# Side-chain chemistry at the interface of a minibinder with FliS

The binding site on FliS, a flagellar secretion chaperone from Bacillales, posed a problem of mixed chemistry. Its helices present aliphatic and aromatic side chains among polar and charged ones, so a binder had to cover nonpolar surface while accommodating groups that would otherwise interact with water. A 63-residue minibinder with three helices was examined against this site, one mutation at a time. All structures and effects on binding described here were computational predictions rather than measurements.

Target sequence: MIGGNSVNPSEIYQRNQVTTARPEELTLMLYNGGIKFLQQAKAAIDKKDIAKAHSHITRVQDIVTELMVTLNMDYEISKTILPLYEYMKRRLIEANMAKDSEILNEIEGMFQELRTTWAQAMKQAKSV

Starting binder sequence: SPALQILKDAIKTVQEAYEKLKTAGGEERERLLRELAAAMKIAYFFLDGIGPTKKSVRRLLFE

Here is the predicted structure of the unmutated complex.
Amino acid sequence: MIGGNSVNPSEIYQRNQVTTARPEELTLMLYNGGIKFLQQAKAAIDKKDIAKAHSHITRVQDIVTELMVTLNMDYEISKTILPLYEYMKRRLIEANMAKDSEILNEIEGMFQELRTTWAQAMKQAKSV
Amino acid sequence: SPALQILKDAIKTVQEAYEKLKTAGGEERERLLRELAAAMKIAYFFLDGIGPTKKSVRRLLFE
């Protein structure tokens, strides 16, 4: 049963984190997940495994969609963030059609920036 | 990205205002409190508890 349906230990730990997560931590988890699936998509492209690449990129598209539809539009900054997510989704769709790792590199960089900025905001809220 | 820069600037504004408030008085203190309140609204946007659900995160990351 090598490589079957078993869940690796890191995923078990991450699933437990969802149960106890605060709402802002859920967004951070989606950023982390997006980065993971992008890295997996690039690896699949390198191996010419188009089905896996499609699956991983589609998962990232779905993550961005969730971020968009759950964005709280009561905040002015959301009007600036929404076009950013829309751009990311369009580029992911393009990357998925072309299996273009360079677009995936671009989007991964954007996810890294979002993750870093979100984590800093969480830290600052605790200090103030 | 313009959105990320706005957030980074807001976080920096909160940090800087907090440091200045330790020694500020009078009108400078009042101005700093208003700046802090505005920056905190932006920073707290990310921490207000609205966003993805536990159900959606489980589905997206593990299913």

Each mutant was compared with the reference, meaning the best design up to that point, initially the starting binder.

## T to F at position 53

Mutating T to F at position 53 worsened the predicted affinity. This loop threonine had only grazed target L26 and E66, and the mutant could not be placed reliably on FliS. The loop may have lacked room for an aromatic ring.

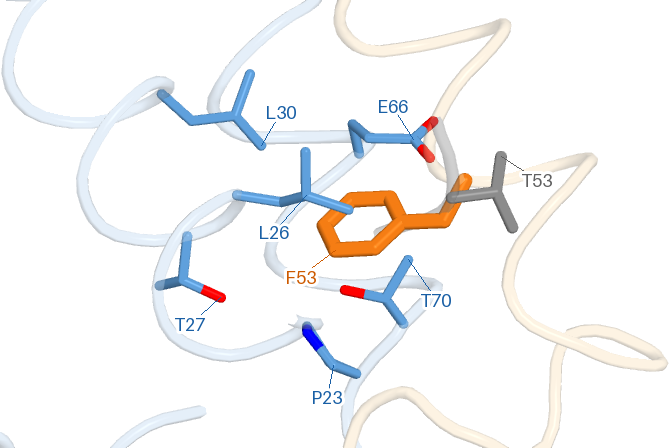
T to F at position 53, with the old side chain in gray, the new one in orange, and target P23, L26, T27, L30, E66 and T70 in blue. Each close-up shows one of several predicted models, with close polar atoms joined by dashes; the discussion ignores those that don't recur across predictions.

## M to I at position 40

For M to I at position 40, the prediction was weaker binding. The methionine, in helix 2, had rested against target V128, whereas the mutant had no dependable binding geometry. A branched side chain may have fitted less well than flexible methionine.

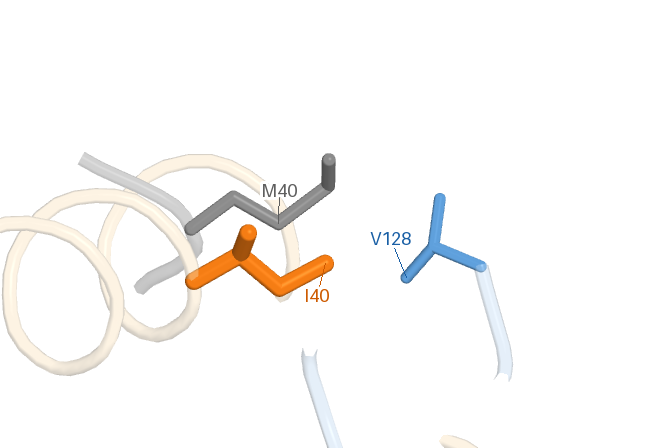
M to I at position 40, beside target V128.

## D to Y at position 48

In the computational screen, D to Y at position 48 was predicted to weaken binding. The aspartate in helix 2 had lain against target Y75 and hydrogen-bonded to it. Losing that bond was a plausible cost, although the mutant's own contacts remained uncertain.

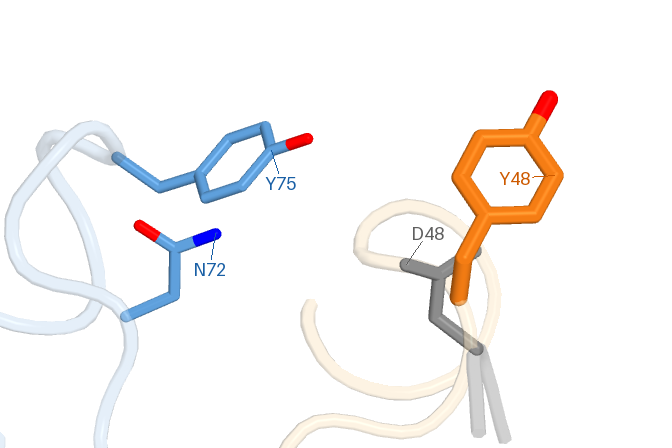
D to Y at position 48, with target N72 and Y75.

## V to W at position 57

With V to W at position 57, the expected affinity fell below that of the reference. The valine in helix 3 had nestled against target L26, M29 and L30. No trustworthy complex emerged with tryptophan, which was probably too large for this hydrophobic patch.

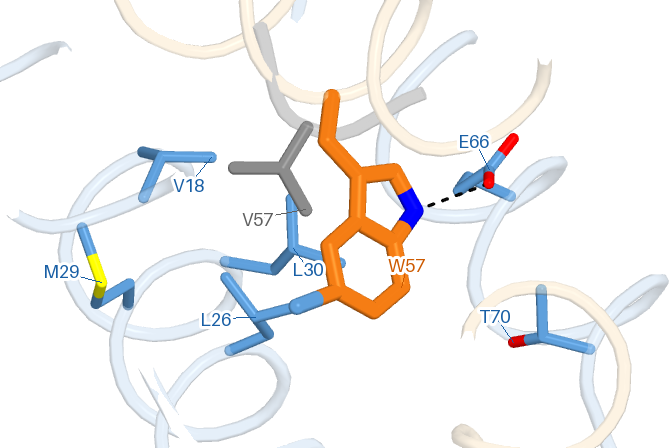
V to W at position 57, with target V18, L26, M29, L30, E66 and T70.

## K to N at position 8

Changing K to N at position 8 lowered the computed affinity. The lysine in helix 1 had formed a salt bridge with target E113. The mutant's placement was uncertain, but a short, neutral asparagine could not supply that charge pairing, which may explain the loss.

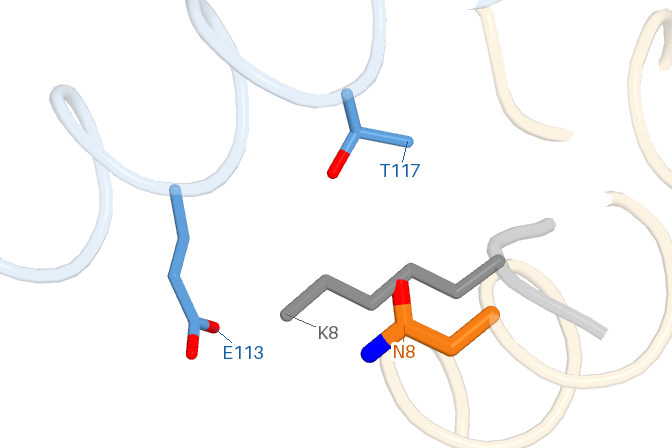
K to N at position 8, with the mutant laid onto the earlier design's pose near target E113 and T117.

## F to D at position 45

For F to D at position 45, predicted binding went up. The phenylalanine in helix 2 had contacted target L71, Y75, I77 and I81, of which aspartate kept only Y75. Elsewhere, binder F46 reached target T117, binder I50 reached target L71, and binder G49 formed a backbone-to-backbone hydrogen bond with target N72. Binder I6, Q15 and L47 lost their respective contacts with target I77, Q124 and E24.

Replacing the ring with a small polar group may have let the end of helix 2 and the following loop settle more favorably. This mutant became the reference.

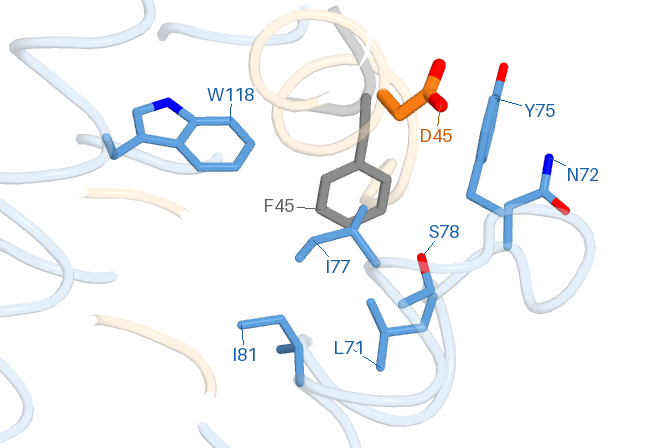
F to D at position 45, with target L71, N72, Y75, I77, S78, I81 and W118.

## M to F at position 40

The mutation of M to F at position 40 was predicted to weaken binding. Phenylalanine touched target V128 just as methionine had, while binder V57 lost a contact with target V18. The local contacts did not explain the decline, though both replacements at position 40 were less flexible than methionine.

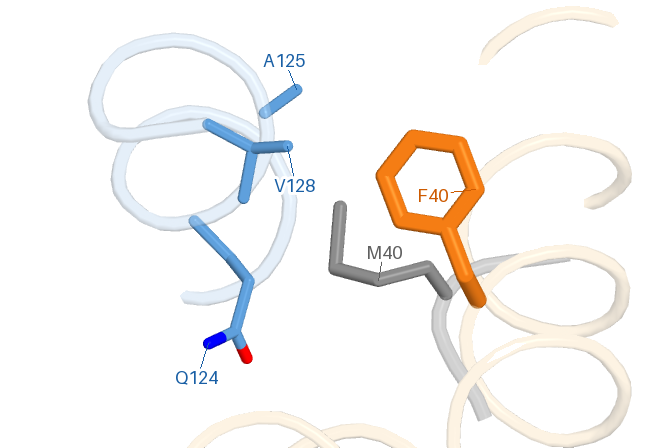
M to F at position 40, with target Q124, A125 and V128.

## I to R at position 42

With I to R at position 42, the modelled affinity sank far below that of the reference. The isoleucine in helix 2 had only brushed target I77, and the mutant gave no reliable complex. A charge may have been unwelcome near that nonpolar residue, but so marginal a contact hardly accounted for the size of the effect.

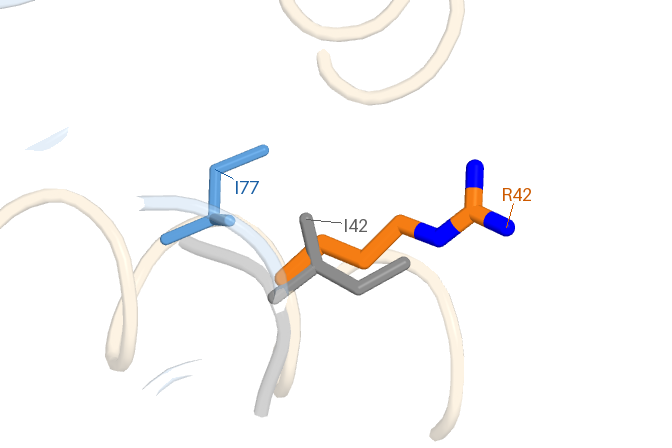
I to R at position 42, beside target I77.

## K to R at position 54

Exchanging K to R at position 54 roughly maintained the predicted affinity. The lysine in helix 3 had contacted target V18, T19 and L26 and hydrogen-bonded to the T19 backbone. Arginine kept the L26 contact and bonded to the backbone of target V18, T19 and A21, while binder I6 regained target I77. Either long, cationic side chain apparently served, and the added hydrogen bonds brought no clear advantage. Lysine was retained.

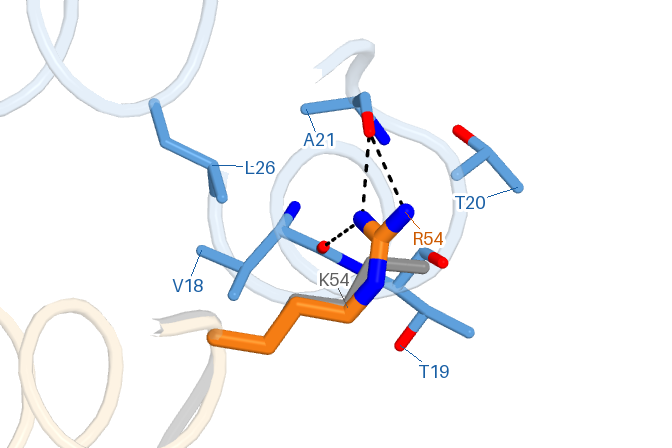
K to R at position 54, with target V18, T19, T20, A21 and L26.

## I to H at position 50

For I to H at position 50, the prediction was much stronger binding. The loop isoleucine had lain against target L71, Y85 and W118. Histidine preserved these contacts, added target T27 and I81, and hydrogen-bonded to Y85. Binder A3 also gained target L84, while binder D48 lost its hydrogen bond to target Y75.

The imidazole ring probably suited this partly aromatic pocket because it offered both a flat packing surface and a polar partner for the tyrosine hydroxyl. The mutant became the reference, now carrying D45 and H50.

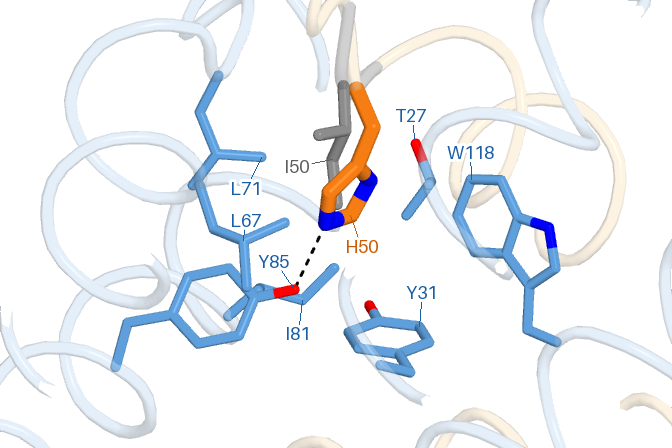
I to H at position 50, with target T27, Y31, L67, L71, I81, Y85 and W118.

## V to A at position 14

In the screen, V to A at position 14 was predicted to weaken binding greatly. The valine in helix 1 had touched target Q124, whereas alanine made no persistent contact and the binder shifted on FliS. Binder Y44 gained target L71 and W118, and binder H50 gained target N72, but binder A3 lost target T80 and I81, and binder L4 lost target L84. The bulk of valine may therefore have helped to keep helix 1 seated.

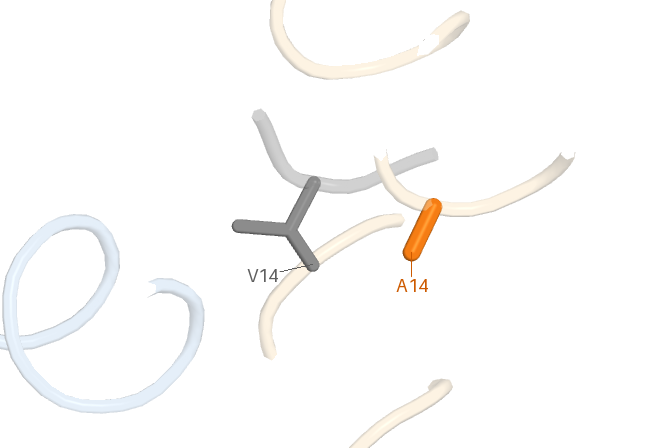
V to A at position 14, with the old binder laid onto the new pose and no target residue close enough to be drawn.

## L to R at position 7

With L to R at position 7, the expected affinity dropped far below that of the reference. The leucine in helix 1 had contacted target I77 and T117, and no convincing arrangement was found for the mutant. Placing a long, charged side chain against this largely nonpolar surface was probably costly.

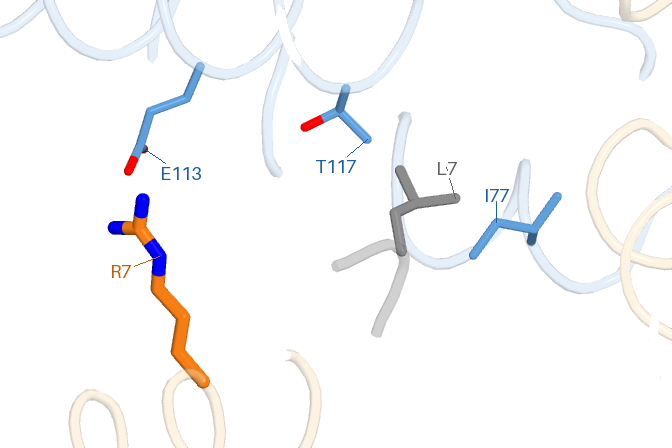
L to R at position 7, with the mutant laid onto the earlier design's pose near target I77, E113 and T117.

## L to S at position 61

Mutating L to S at position 61 sharply worsened the computed affinity. The leucine in helix 3 had covered target M29 and L30. The mutant's binding mode was unresolved, but serine was presumably too small and polar to shield those residues from water.

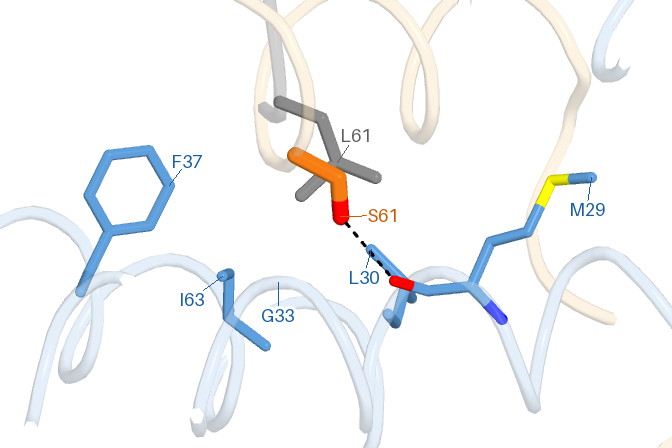
L to S at position 61, with target M29, L30, G33, F37 and I63.

## A to V at position 43

For A to V at position 43, predicted binding rose. The alanine in helix 2 had scarcely reached target A121, whereas valine sat against it, suggesting that the added methyl groups filled a small gap. Binder S1 gained a backbone hydrogen bond to target E113, while binder I11 lost target T117 and binder H50 lost target I81. V43 joined D45 and H50 in the new reference.

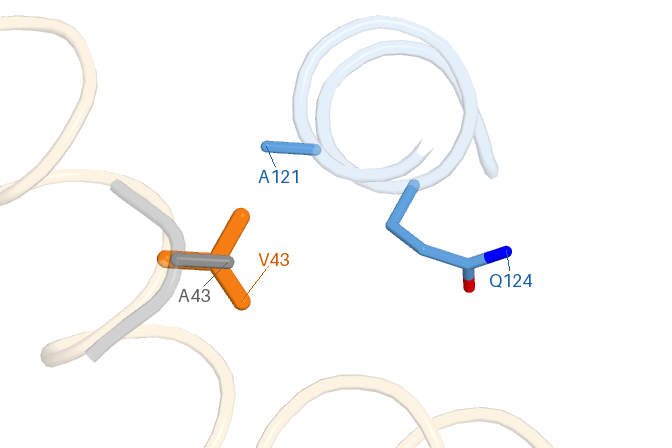
A to V at position 43, with target A121 and Q124.

## V to T at position 57

The mutation of V to T at position 57 was predicted to leave binding essentially unchanged. Threonine kept valine's contacts with target L26 and L30 but not with M29. Together with the tryptophan result, this suggested that compact shape mattered more here than strict hydrophobicity. The reference kept valine.

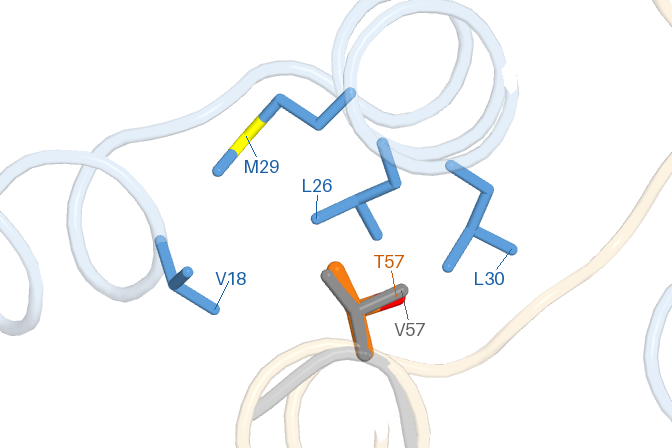
V to T at position 57, with target V18, L26, M29 and L30.

## D to I at position 45

With D to I at position 45, the modelled affinity fell far below that of the reference. Both side chains contacted target Y75, so the differences lay elsewhere. Binder M40 gained target V128, binder H50 regained target I81, and binder G51 formed a backbone-to-backbone hydrogen bond with target T70. However, binder F46 lost target T117 and A121, and binder S1 lost its bond to target E113.

Aspartate had thus outperformed both hydrophobic residues at this position, possibly because it allowed the neighboring F46 to sit better.

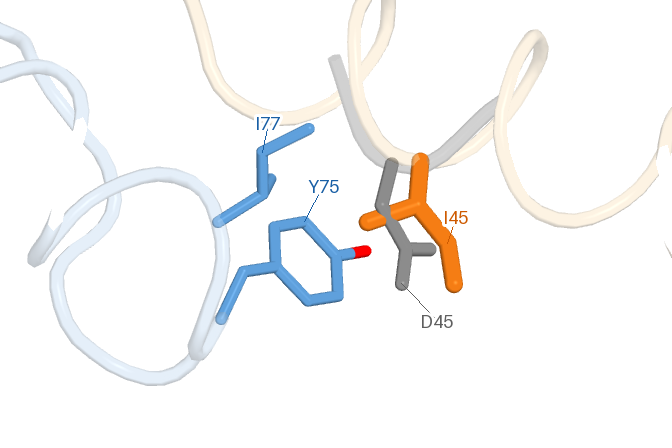
D to I at position 45, with target Y75 and I77.

## P to Q at position 52

Changing P to Q at position 52 left the predicted affinity about level. The loop proline had contacted target L26, T27, L30 and E66, whereas glutamine lay against L26 and L30 and hydrogen-bonded to target T27 and T70. Binder E63 gained a backbone hydrogen bond to target R59, but binder S56 and F62 lost packing with target E66 and M29, respectively. The polar gains may have merely offset the lost packing, and proline was kept.

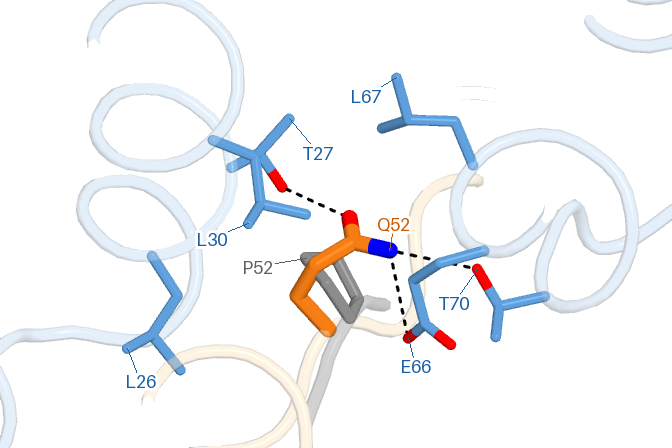
P to Q at position 52, with target L26, T27, L30, E66, L67 and T70.

## L to V at position 7

For L to V at position 7, the prediction was stronger binding. In this reference, leucine contacted only target T117. Valine touched both I77 and T117 of the target, and binder L4 also gained T117. In contrast to arginine, a compact nonpolar residue may have let helix 1 fit more closely. The mutation was carried forward.

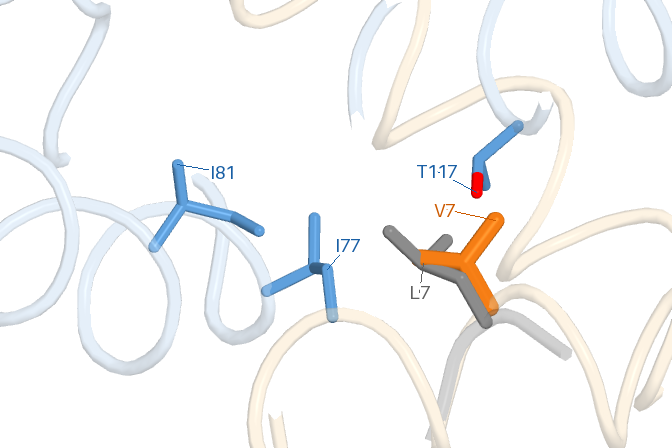
L to V at position 7, with target I77, I81 and T117.

## The resulting design

The best design combined L to V at position 7, A to V at position 43, F to D at position 45 and I to H at position 50. Its predicted binding was far better than that of the starting binder, and its interface was modelled with confidence.

Final binder sequence: SPALQIVKDAIKTVQEAYEKLKTAGGEERERLLRELAAAMKIVYDFLDGHGPTKKSVRRLLFE

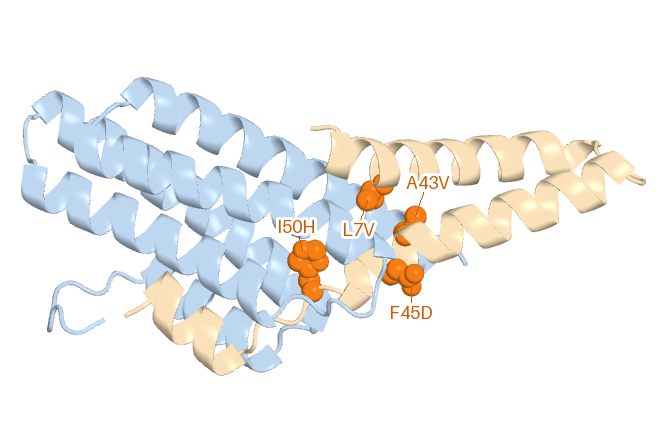
The whole final complex, with the target in pale blue, the binder in pale orange, and side chains that differ from the start as orange spheres.

## What the predictions favored against FliS

Along binder helix 1, the predictions favored a compact nonpolar residue at position 7 against target I77 and T117, lysine at position 8 opposite target E113, and valine over alanine at position 14. In helix 2, they favored methionine at position 40, valine at position 43 against target A121, and aspartates at positions 45 and 48 beside target Y75. Binder F46 and L47 covered target W118 and A121, although neither was varied.

The one large predicted gain from a single mutation came from histidine at loop position 50, which combined packing with a hydrogen bond to target Y85. In helix 3, the patch formed by target L26, M29 and L30 was best served by a small branched residue at position 57 and leucine at position 61. Glutamine at position 52 and arginine at position 54 were tolerated, but their extra hydrogen bonds gave no clear benefit.

The predictions argued most strongly against arginine at binder positions 7 and 42, alanine at 14, isoleucine at 45 and serine at 61. They also disfavored large aromatic residues at positions 40, 45, 48, 53 and 57, suggesting that this site rewarded local fit more than added hydrophobic bulk.